Engineer: The target is a DUF2187 domain-containing protein from Bacillales, possibly just one domain of it: MKIFEATYDGHRIHVENKWKGEKLYVDGELQDENIGLALRATLTGELKADNNEAKCIKVTLGGFLSIHCKIFVDYGLVRSYRIKKRI

The starting design is a 94-residue minibinder: QKFSPEELEERLQILAKFLALQKAQELGVDDDEDKLDKLLIAAYLLVKKNAEKILKNPEIQKIIDKAAENPSSYGIPKKNARILKDFMDAVLAQ

Predicted complex (target, then binder):
Amino acid sequence: MKIFEATYDGHRIHVENKWKGEKLYVDGELQDENIGLALRATLTGELKADNNEAKCIKVTLGGFLSIHCKIFVDYGLVRSYRIKKRI
Amino acid sequence: QKFSPEELEERLQILAKFLALQKAQELGVDDDEDKLDKLLIAAYLLVKKNAEKILKNPEIQKIIDKAAENPSSYGIPKKNARILKDFMDAVLAQ
């Protein structure tokens, strides 16, 4: 199980990348998921700014033997990960 | 039909992931991510060398056909099940 996390403006962004699918959580609440094996996935979600405006979260996952995860908030890259699969 | 090198690599990777998952399910270890990753590496090595032979196996053809009909039952997104089916059909048509 691969888990990727970031904090943005006090909000916890949590991404799961498993063989059965990918999931995006914000503050523990499921925002998006894909079911099944994928080489690439995009997940979307939102968090609320102080003025109640929603900020868009975009997560890109991809790879085969080397997994990458990028977390964006309103088009800004917040976190980027690259992890190799263990033998 | 011919695939670009990038298209072929993507299809080999989809096939390898699919076969690894099917083998893991057969062995009852499809909840073990580390074993799944090891099966993936083994499947990829076999697929790189033997994709045509693998896709000409009737049992593999049967599973790919069934996955195209009901992708969620085989743990594969609809798009990837179609890519896999089309790849198999292209190999068999040559």
């Amino acid at each position: 199980m691969k888990i990727f996390e970031a904090t943005y403006d006090g909000h916890r962004i949590h991404v799961e990348n498993k063989w059965k699918g990918e999931k995006l959580y914000v503050d523990g609440e499921l925002q998006d998921e894909n079911i099944g094996l994928a080489l690439r996935a995009t997940l979307t979600g939102e968090l609320k700014a102080d003025n109640n405006e929603a900020k868009c979260i975009k997560v890109t996952l991809g790879g085969f033997l080397s997994i990458h995860c990028k977390i964006f908030v309103d088009y800004g890259l917040v976190r980027s990960y690259r992890i190799k699969k263990r033998i | 039909q011919k695939f670009s090198p990038e298209e072929l690599e993507e299809r080999l990777q989809i096939l390898a992931k699919f076969l690894a998952l099917q083998k893991a399910q057969e062995l009852g270890v499809d909840d073990d991510e580390d074993k799944l990753d090891k099966l993936l590496i083994a499947a990829y090595l076999l697929v790189k060398k033997n994709a045509e032979k693998i896709l000409k196996n009737p049992e593999i053809q049967k599973i790919i056909d069934k996955a195209a009909e009901n992708p969620s039952s085989y743990g594969i997104p609809k798009k990837n099940a179609r890519i896999l089916k089309d790849f198999m059909d292209a190999v068999l048509a040559q």

What does the site look like?

Analyst: It is mostly loops. The target presents hydrophobic Trp19, Leu37, Leu39 and Phe64, along with positively charged Arg40 and Lys85. The binder covers them with its first two helices, while a later loop and its fifth helix reach target Leu37. Every structure and every shift in binding here is computed, and none is confirmed by measurement.

Engineer: What does p.Glu33Asp do in the binder's second helix?

Analyst: Predicted binding is about the same. Like glutamate, the shorter aspartate rests against target Met1, Lys18 and Trp19 and hydrogen-bonds to the Trp19 backbone. Either acid seems able to reach, and the starting design stays.

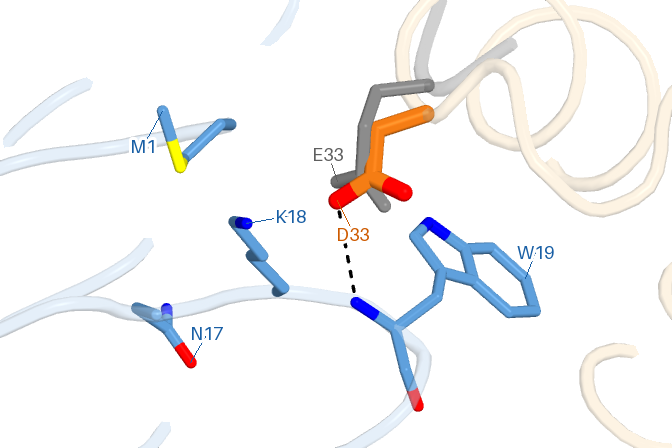
The p.Glu33Asp site, with the old side chain in gray, the new one in orange, and target Met1, Asn17, Lys18 and Trp19 in blue. The close-ups each come from a single predicted structure, whose polar contacts are dashed; the text counts only contacts that most of the models share.

Engineer: And p.Leu40Val, in the same helix?

Analyst: That mutant is predicted to bind worse. Leucine lies against target Trp19, Phe64 and Lys85, whereas valine yields no reliable model of the complex. Being shorter and less suited to a helix, valine may fill this space poorly.

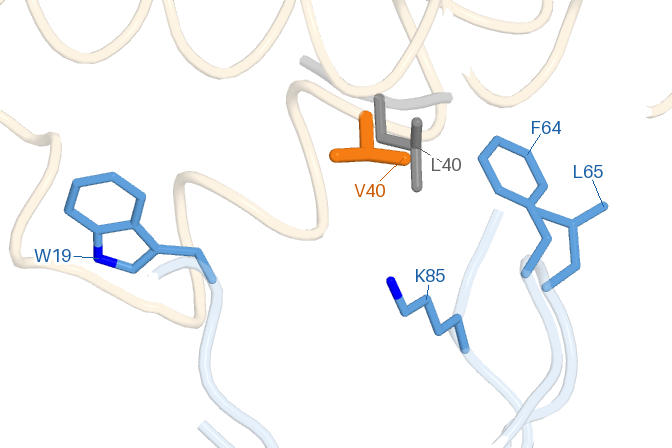
The p.Leu40Val mutation beside target Trp19, Phe64, Leu65 and Lys85.

Engineer: What about p.Ala16Val in the first helix?

Analyst: It is predicted to bind far better and becomes the best design so far. Both residues touch target Phe64, but valine's two extra carbons probably fit the ring more snugly. Binder Lys17 and Ile76 also gain contact with target Leu37, while binder Pro77 leaves target Ala38.

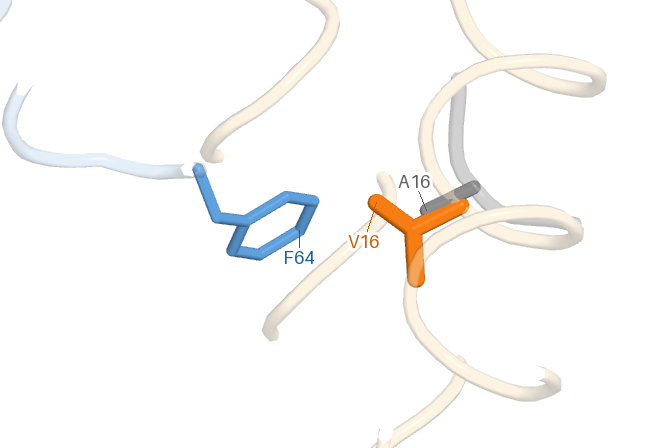
Binder position 16 with p.Ala16Val, next to target Phe64.

Engineer: With Val16 kept, how does the loop mutation p.Tyr74Leu fare?

Analyst: Far worse, according to the binding prediction. Neither residue touches the target consistently. Elsewhere, binder Ile76 loses target Leu37 and binder Glu33 loses target Met1, though binder Asp37 gains a salt bridge to target Lys2. Tyrosine may support the loop's shape, but its own contacts don't explain the drop.

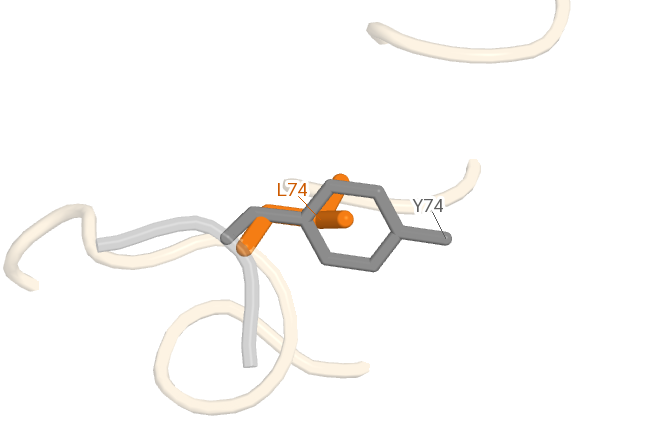
The p.Tyr74Leu mutation, with no target residue near enough to draw.

Engineer: What does p.Glu33Asp do alongside Val16?

Analyst: It leaves predicted binding essentially unchanged, and Glu33 stays. Aspartate misses target Met1 this time but keeps Lys18, Trp19 and the backbone hydrogen bond, so the Met1 contact appears dispensable.

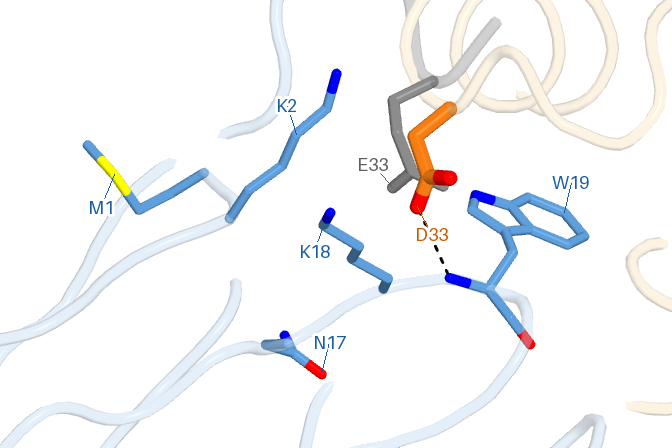
The p.Glu33Asp mutation near target Met1, Lys2, Lys18 and Trp19.

Engineer: How about p.Asp37Trp in the second helix?

Analyst: The mutant is expected to bind far worse. Aspartate hydrogen-bonds to target Trp19 and forms a salt bridge with target Lys85. With tryptophan, no dependable bound structure emerges. A large neutral ring cannot supply that salt bridge and may also crowd the site.

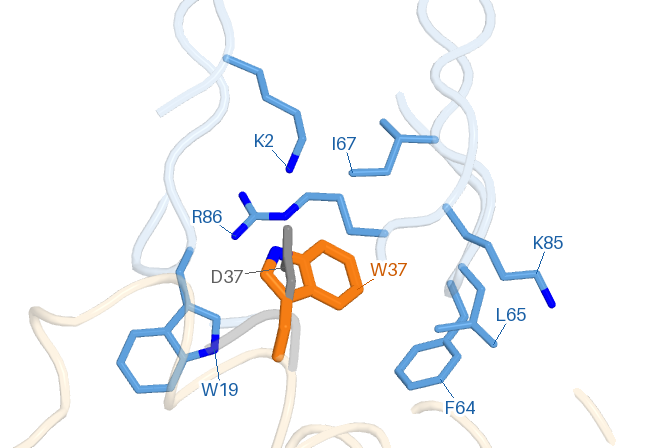
The p.Asp37Trp mutation among target residues including Trp19, Phe64, Lys85 and Arg86.

Engineer: What happens with p.Lys17Leu in the first helix?

Analyst: It is predicted to bind worse. Leucine keeps lysine's contacts with target Trp19, Leu37, Leu39 and Phe64, but cannot hydrogen-bond to the target's Ala38 backbone. Binder Leu21, Ile76 and Asn80 all lose their hold on target Leu37, although binder Pro77 regains Ala38. Lysine's long carbon chain and polar tip seem to suit this spot better than a purely hydrophobic group.

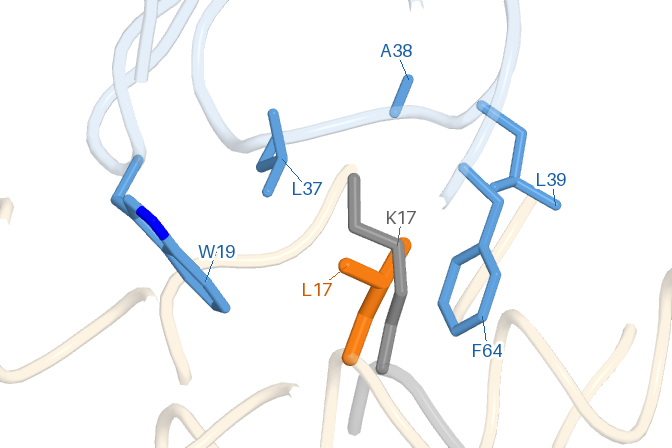
The p.Lys17Leu mutation with target Trp19, Leu37, Ala38, Leu39 and Phe64.

Engineer: And its neighbor, with p.Phe18Tyr?

Analyst: The prediction is for worse binding. Either ring only grazes target Leu37, but binder Ile76 loses its contact there. The added hydroxyl might disturb the nearby packing, though the contacts say little about why.

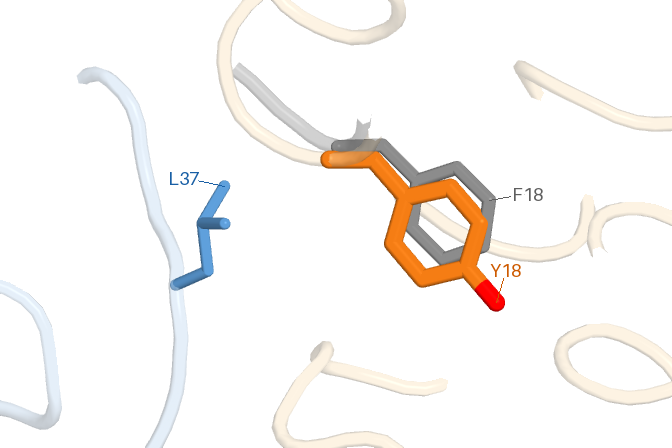
The p.Phe18Tyr mutation beside target Leu37.

Engineer: What comes of p.Asp37Asn?

Analyst: It is predicted to bind far worse, and the complex can't be modelled with confidence. Asparagine is about aspartate's size and can still form hydrogen bonds, but it is neutral. Together with the tryptophan mutant, this suggests that the negative charge facing target Lys85 matters, beyond size alone.

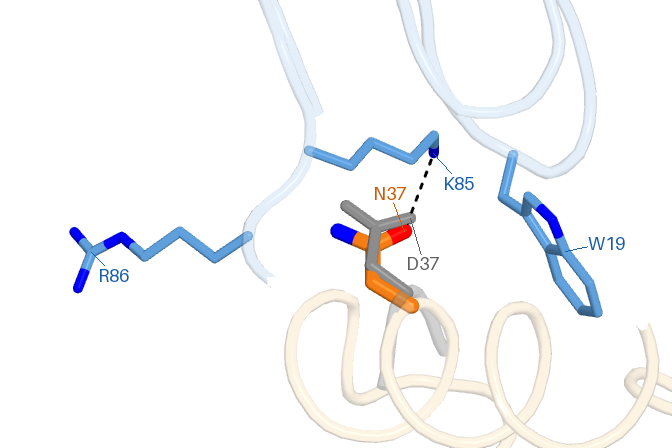
The p.Asp37Asn mutation near target Trp19, Lys85 and Arg86.

Engineer: How does p.Ser72Lys, in the binder's loop, turn out?

Analyst: This mutant is predicted to bind better, so Lys72 joins Val16 in the best design so far. Neither serine nor lysine makes a lasting contact with the target, and the interface offers no explanation for the gain.

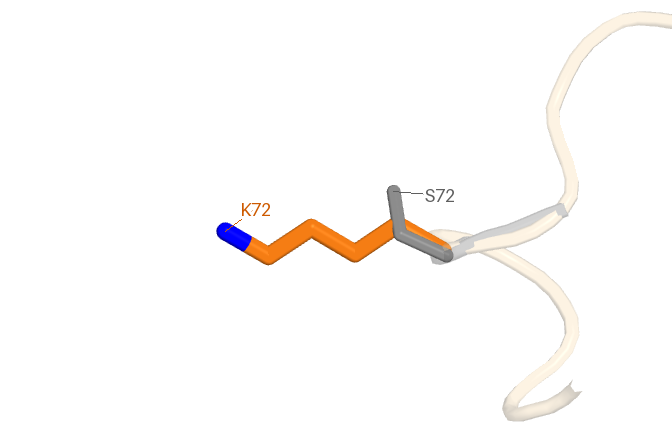
Binder position 72 with p.Ser72Lys, too far from the target for any of its residues to appear.

Engineer: On that background, what about p.Leu40Glu?

Analyst: Binding is predicted to be worse. Glutamate keeps target Trp19, swaps Phe64 for Leu65 and makes a salt bridge with Lys85. However, binder Lys17 loses its hydrogen bond to target Ala38 and ends up near the like-charged Lys85, and binder Ile76 leaves target Leu37. The new ion pair apparently doesn't repay putting a charge among hydrophobic groups. With valine also falling short, both length and hydrophobicity seem to count.

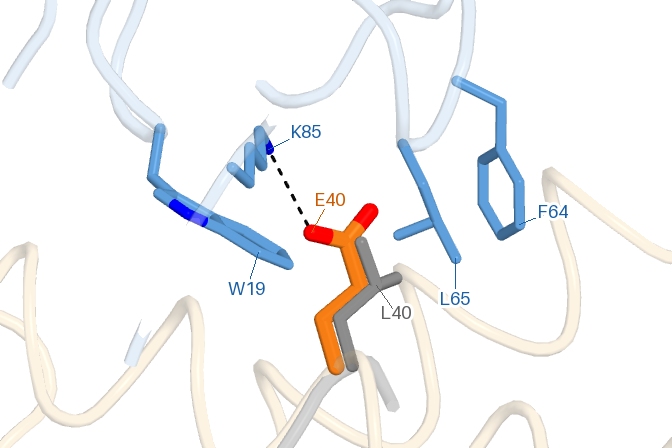
The p.Leu40Glu mutation facing target Trp19, Phe64, Leu65 and Lys85.

Engineer: What is the effect of p.Val16Trp?

Analyst: Far worse predicted binding. Valine sits against target Phe64, while tryptophan gives no trustworthy placement of the binder. The space probably accommodates a little more than alanine, but nothing as large as a double ring.

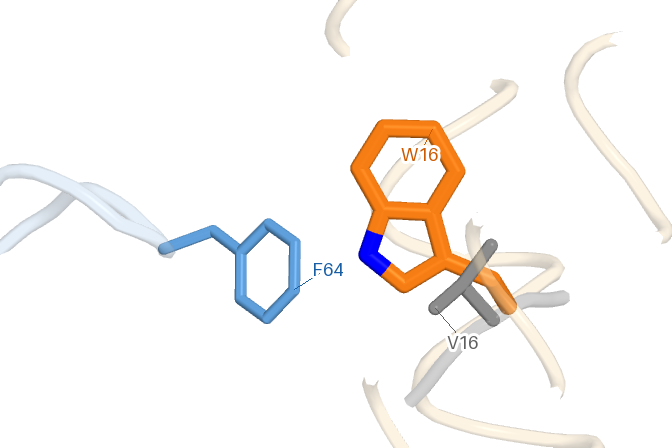
The p.Val16Trp mutation next to target Phe64.

Engineer: And p.Leu45Ala in the second helix?

Analyst: It is expected to bind worse. Neither residue has a stable contact with the target in these models. Binder Glu10 slips off target Leu39, and binder Asp30 picks up target Lys20. Leucine may help position the helices, but the cause is unclear.

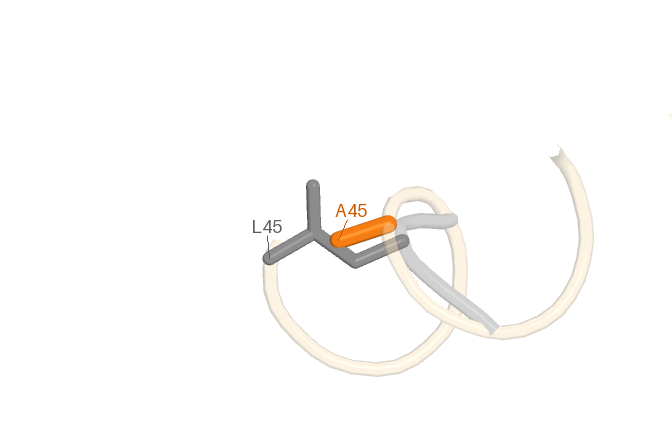
The p.Leu45Ala mutation, with no target residue within drawing range.

Engineer: What does p.Leu36Ser do in that helix?

Analyst: The modelled binding is far worse. Leucine lies against target Trp19, and with serine the binder finds no convincing position. A small polar side chain likely leaves part of that broad aromatic surface uncovered.

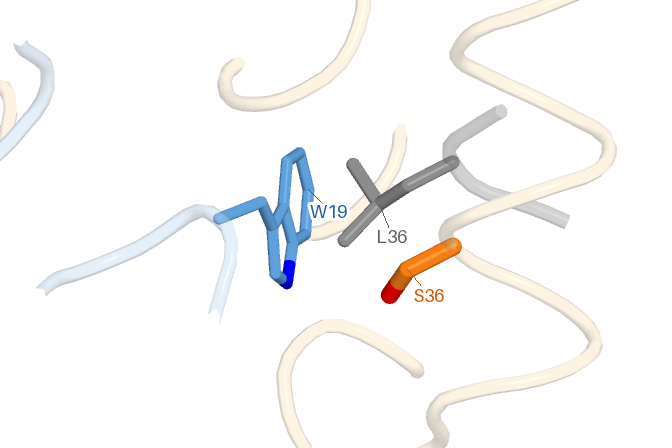
The p.Leu36Ser mutation beside target Trp19.

Engineer: How does p.Lys17Tyr fare?

Analyst: It is predicted to bind far worse. Tyrosine touches the same four hydrophobic target residues as lysine, but hydrogen-bonds to the backbone of Phe64 instead of Ala38. Binder Glu10, Leu21 and Ile41 lose target Leu39, Leu37 and Ile87, respectively. As with leucine, surrounding contacts suffer, which suggests that lysine's slender, flexible shape lets its neighbors settle.

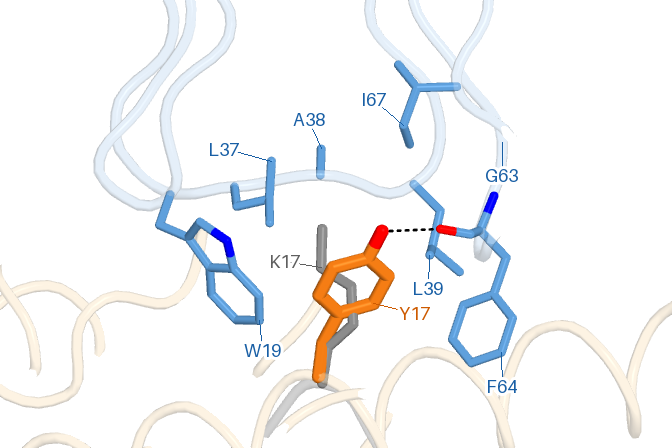
The p.Lys17Tyr mutation amid target residues including Trp19, Leu37, Ala38, Leu39 and Phe64.

Engineer: What about p.Ile14Phe in the first helix?

Analyst: Predicted to bind better, it becomes the best design so far. Isoleucine touches only target Leu39, whereas phenylalanine spans Leu37, Ala38, Leu39 and Phe64. Binder Phe18 now rests on target Leu37, and binder Gln13 shifts from target Leu39 to Leu65. There are costs: binder Val16 leaves Phe64, binder Lys17 loses its Ala38 hydrogen bond, and binder Arg11 approaches the like-charged target Arg40. The broader hydrophobic coverage presumably outweighs them.

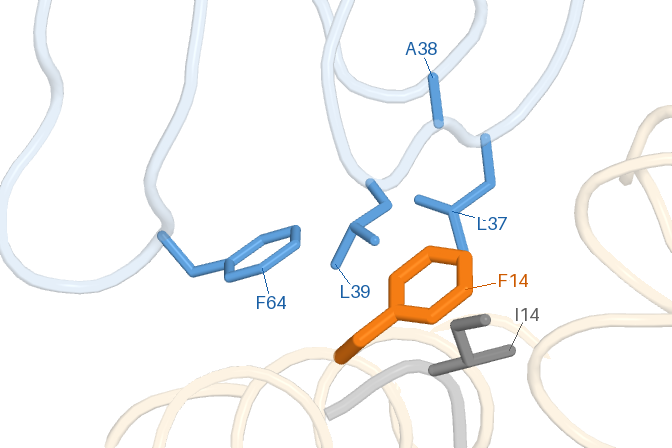
The p.Ile14Phe mutation with target Leu37, Ala38, Leu39 and Phe64.

Engineer: And p.Phe14Gly from there?

Analyst: That mutant is predicted to bind far worse, with no credible bound arrangement. Glycine removes the ring that covers target Leu37, Ala38, Leu39 and Phe64, and its flexibility may also weaken the helix. Phe14 stays.

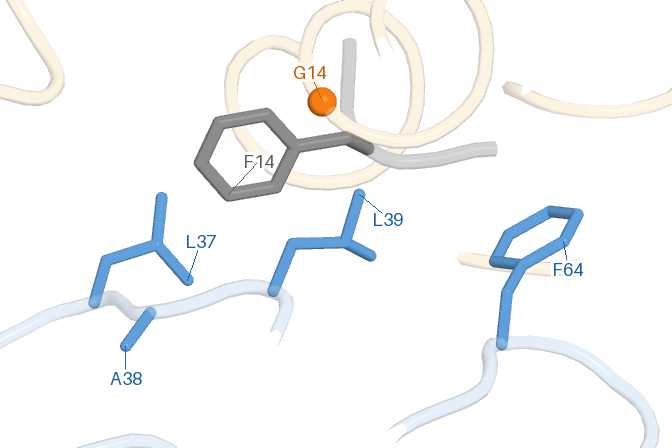
The p.Phe14Gly mutation opposite target Leu37, Ala38, Leu39 and Phe64.

Engineer: Which design comes out best overall?

Analyst: The one carrying p.Ile14Phe, p.Ala16Val and p.Ser72Lys. It is predicted to bind far better than the start, and its interface is modelled with confidence. Its sequence is: QKFSPEELEERLQFLVKFLALQKAQELGVDDDEDKLDKLLIAAYLLVKKNAEKILKNPEIQKIIDKAAENPKSYGIPKKNARILKDFMDAVLAQ

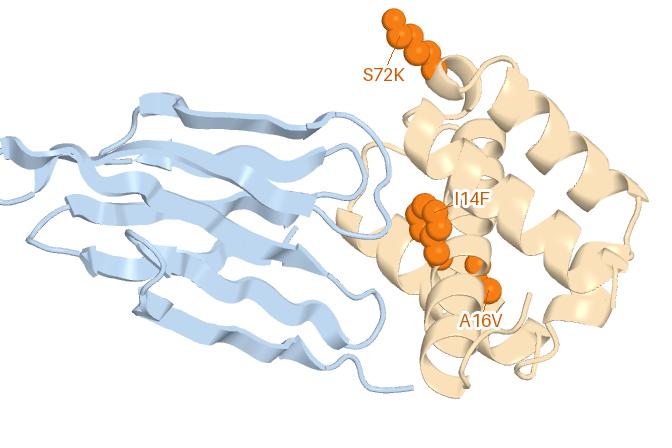
The whole final complex, with the target in pale blue, the binder in pale orange, and the side chains that differ from the start as orange spheres.

Engineer: So what does this target want from a binder?

Analyst: The predictions favor hydrophobic coverage with carefully sized side chains. On the binder, that means phenylalanine at 14, across the target's Leu37 to Leu39 stretch and Phe64, and leucines at 36 and 40 against target Trp19. Valine is favored at 16, although its Phe64 contact disappears once Phe14 is present.

They also favor aspartate at binder position 37, linking target Trp19 and Lys85, and lysine at 17, lying along the hydrophobic patch. Either acid serves at 33. Binder Glu10 pairs with target Arg40, and binder Gly75 and Asn80 hydrogen-bond to the target's Leu37 backbone, though no mutant tests those positions.

Engineer: And what should a design avoid?

Analyst: The predictions disfavor neutralizing binder position 37, shrinking 14, 36 or 40, placing an acid at 40, and putting tryptophan at 16 or leucine or tyrosine at 17. They also favor retaining binder Phe18, Leu45, Tyr74 and Lys72, which have little or no target contact in the models where they are tested, so a residue's contacts alone are a poor reason to treat it as free to change.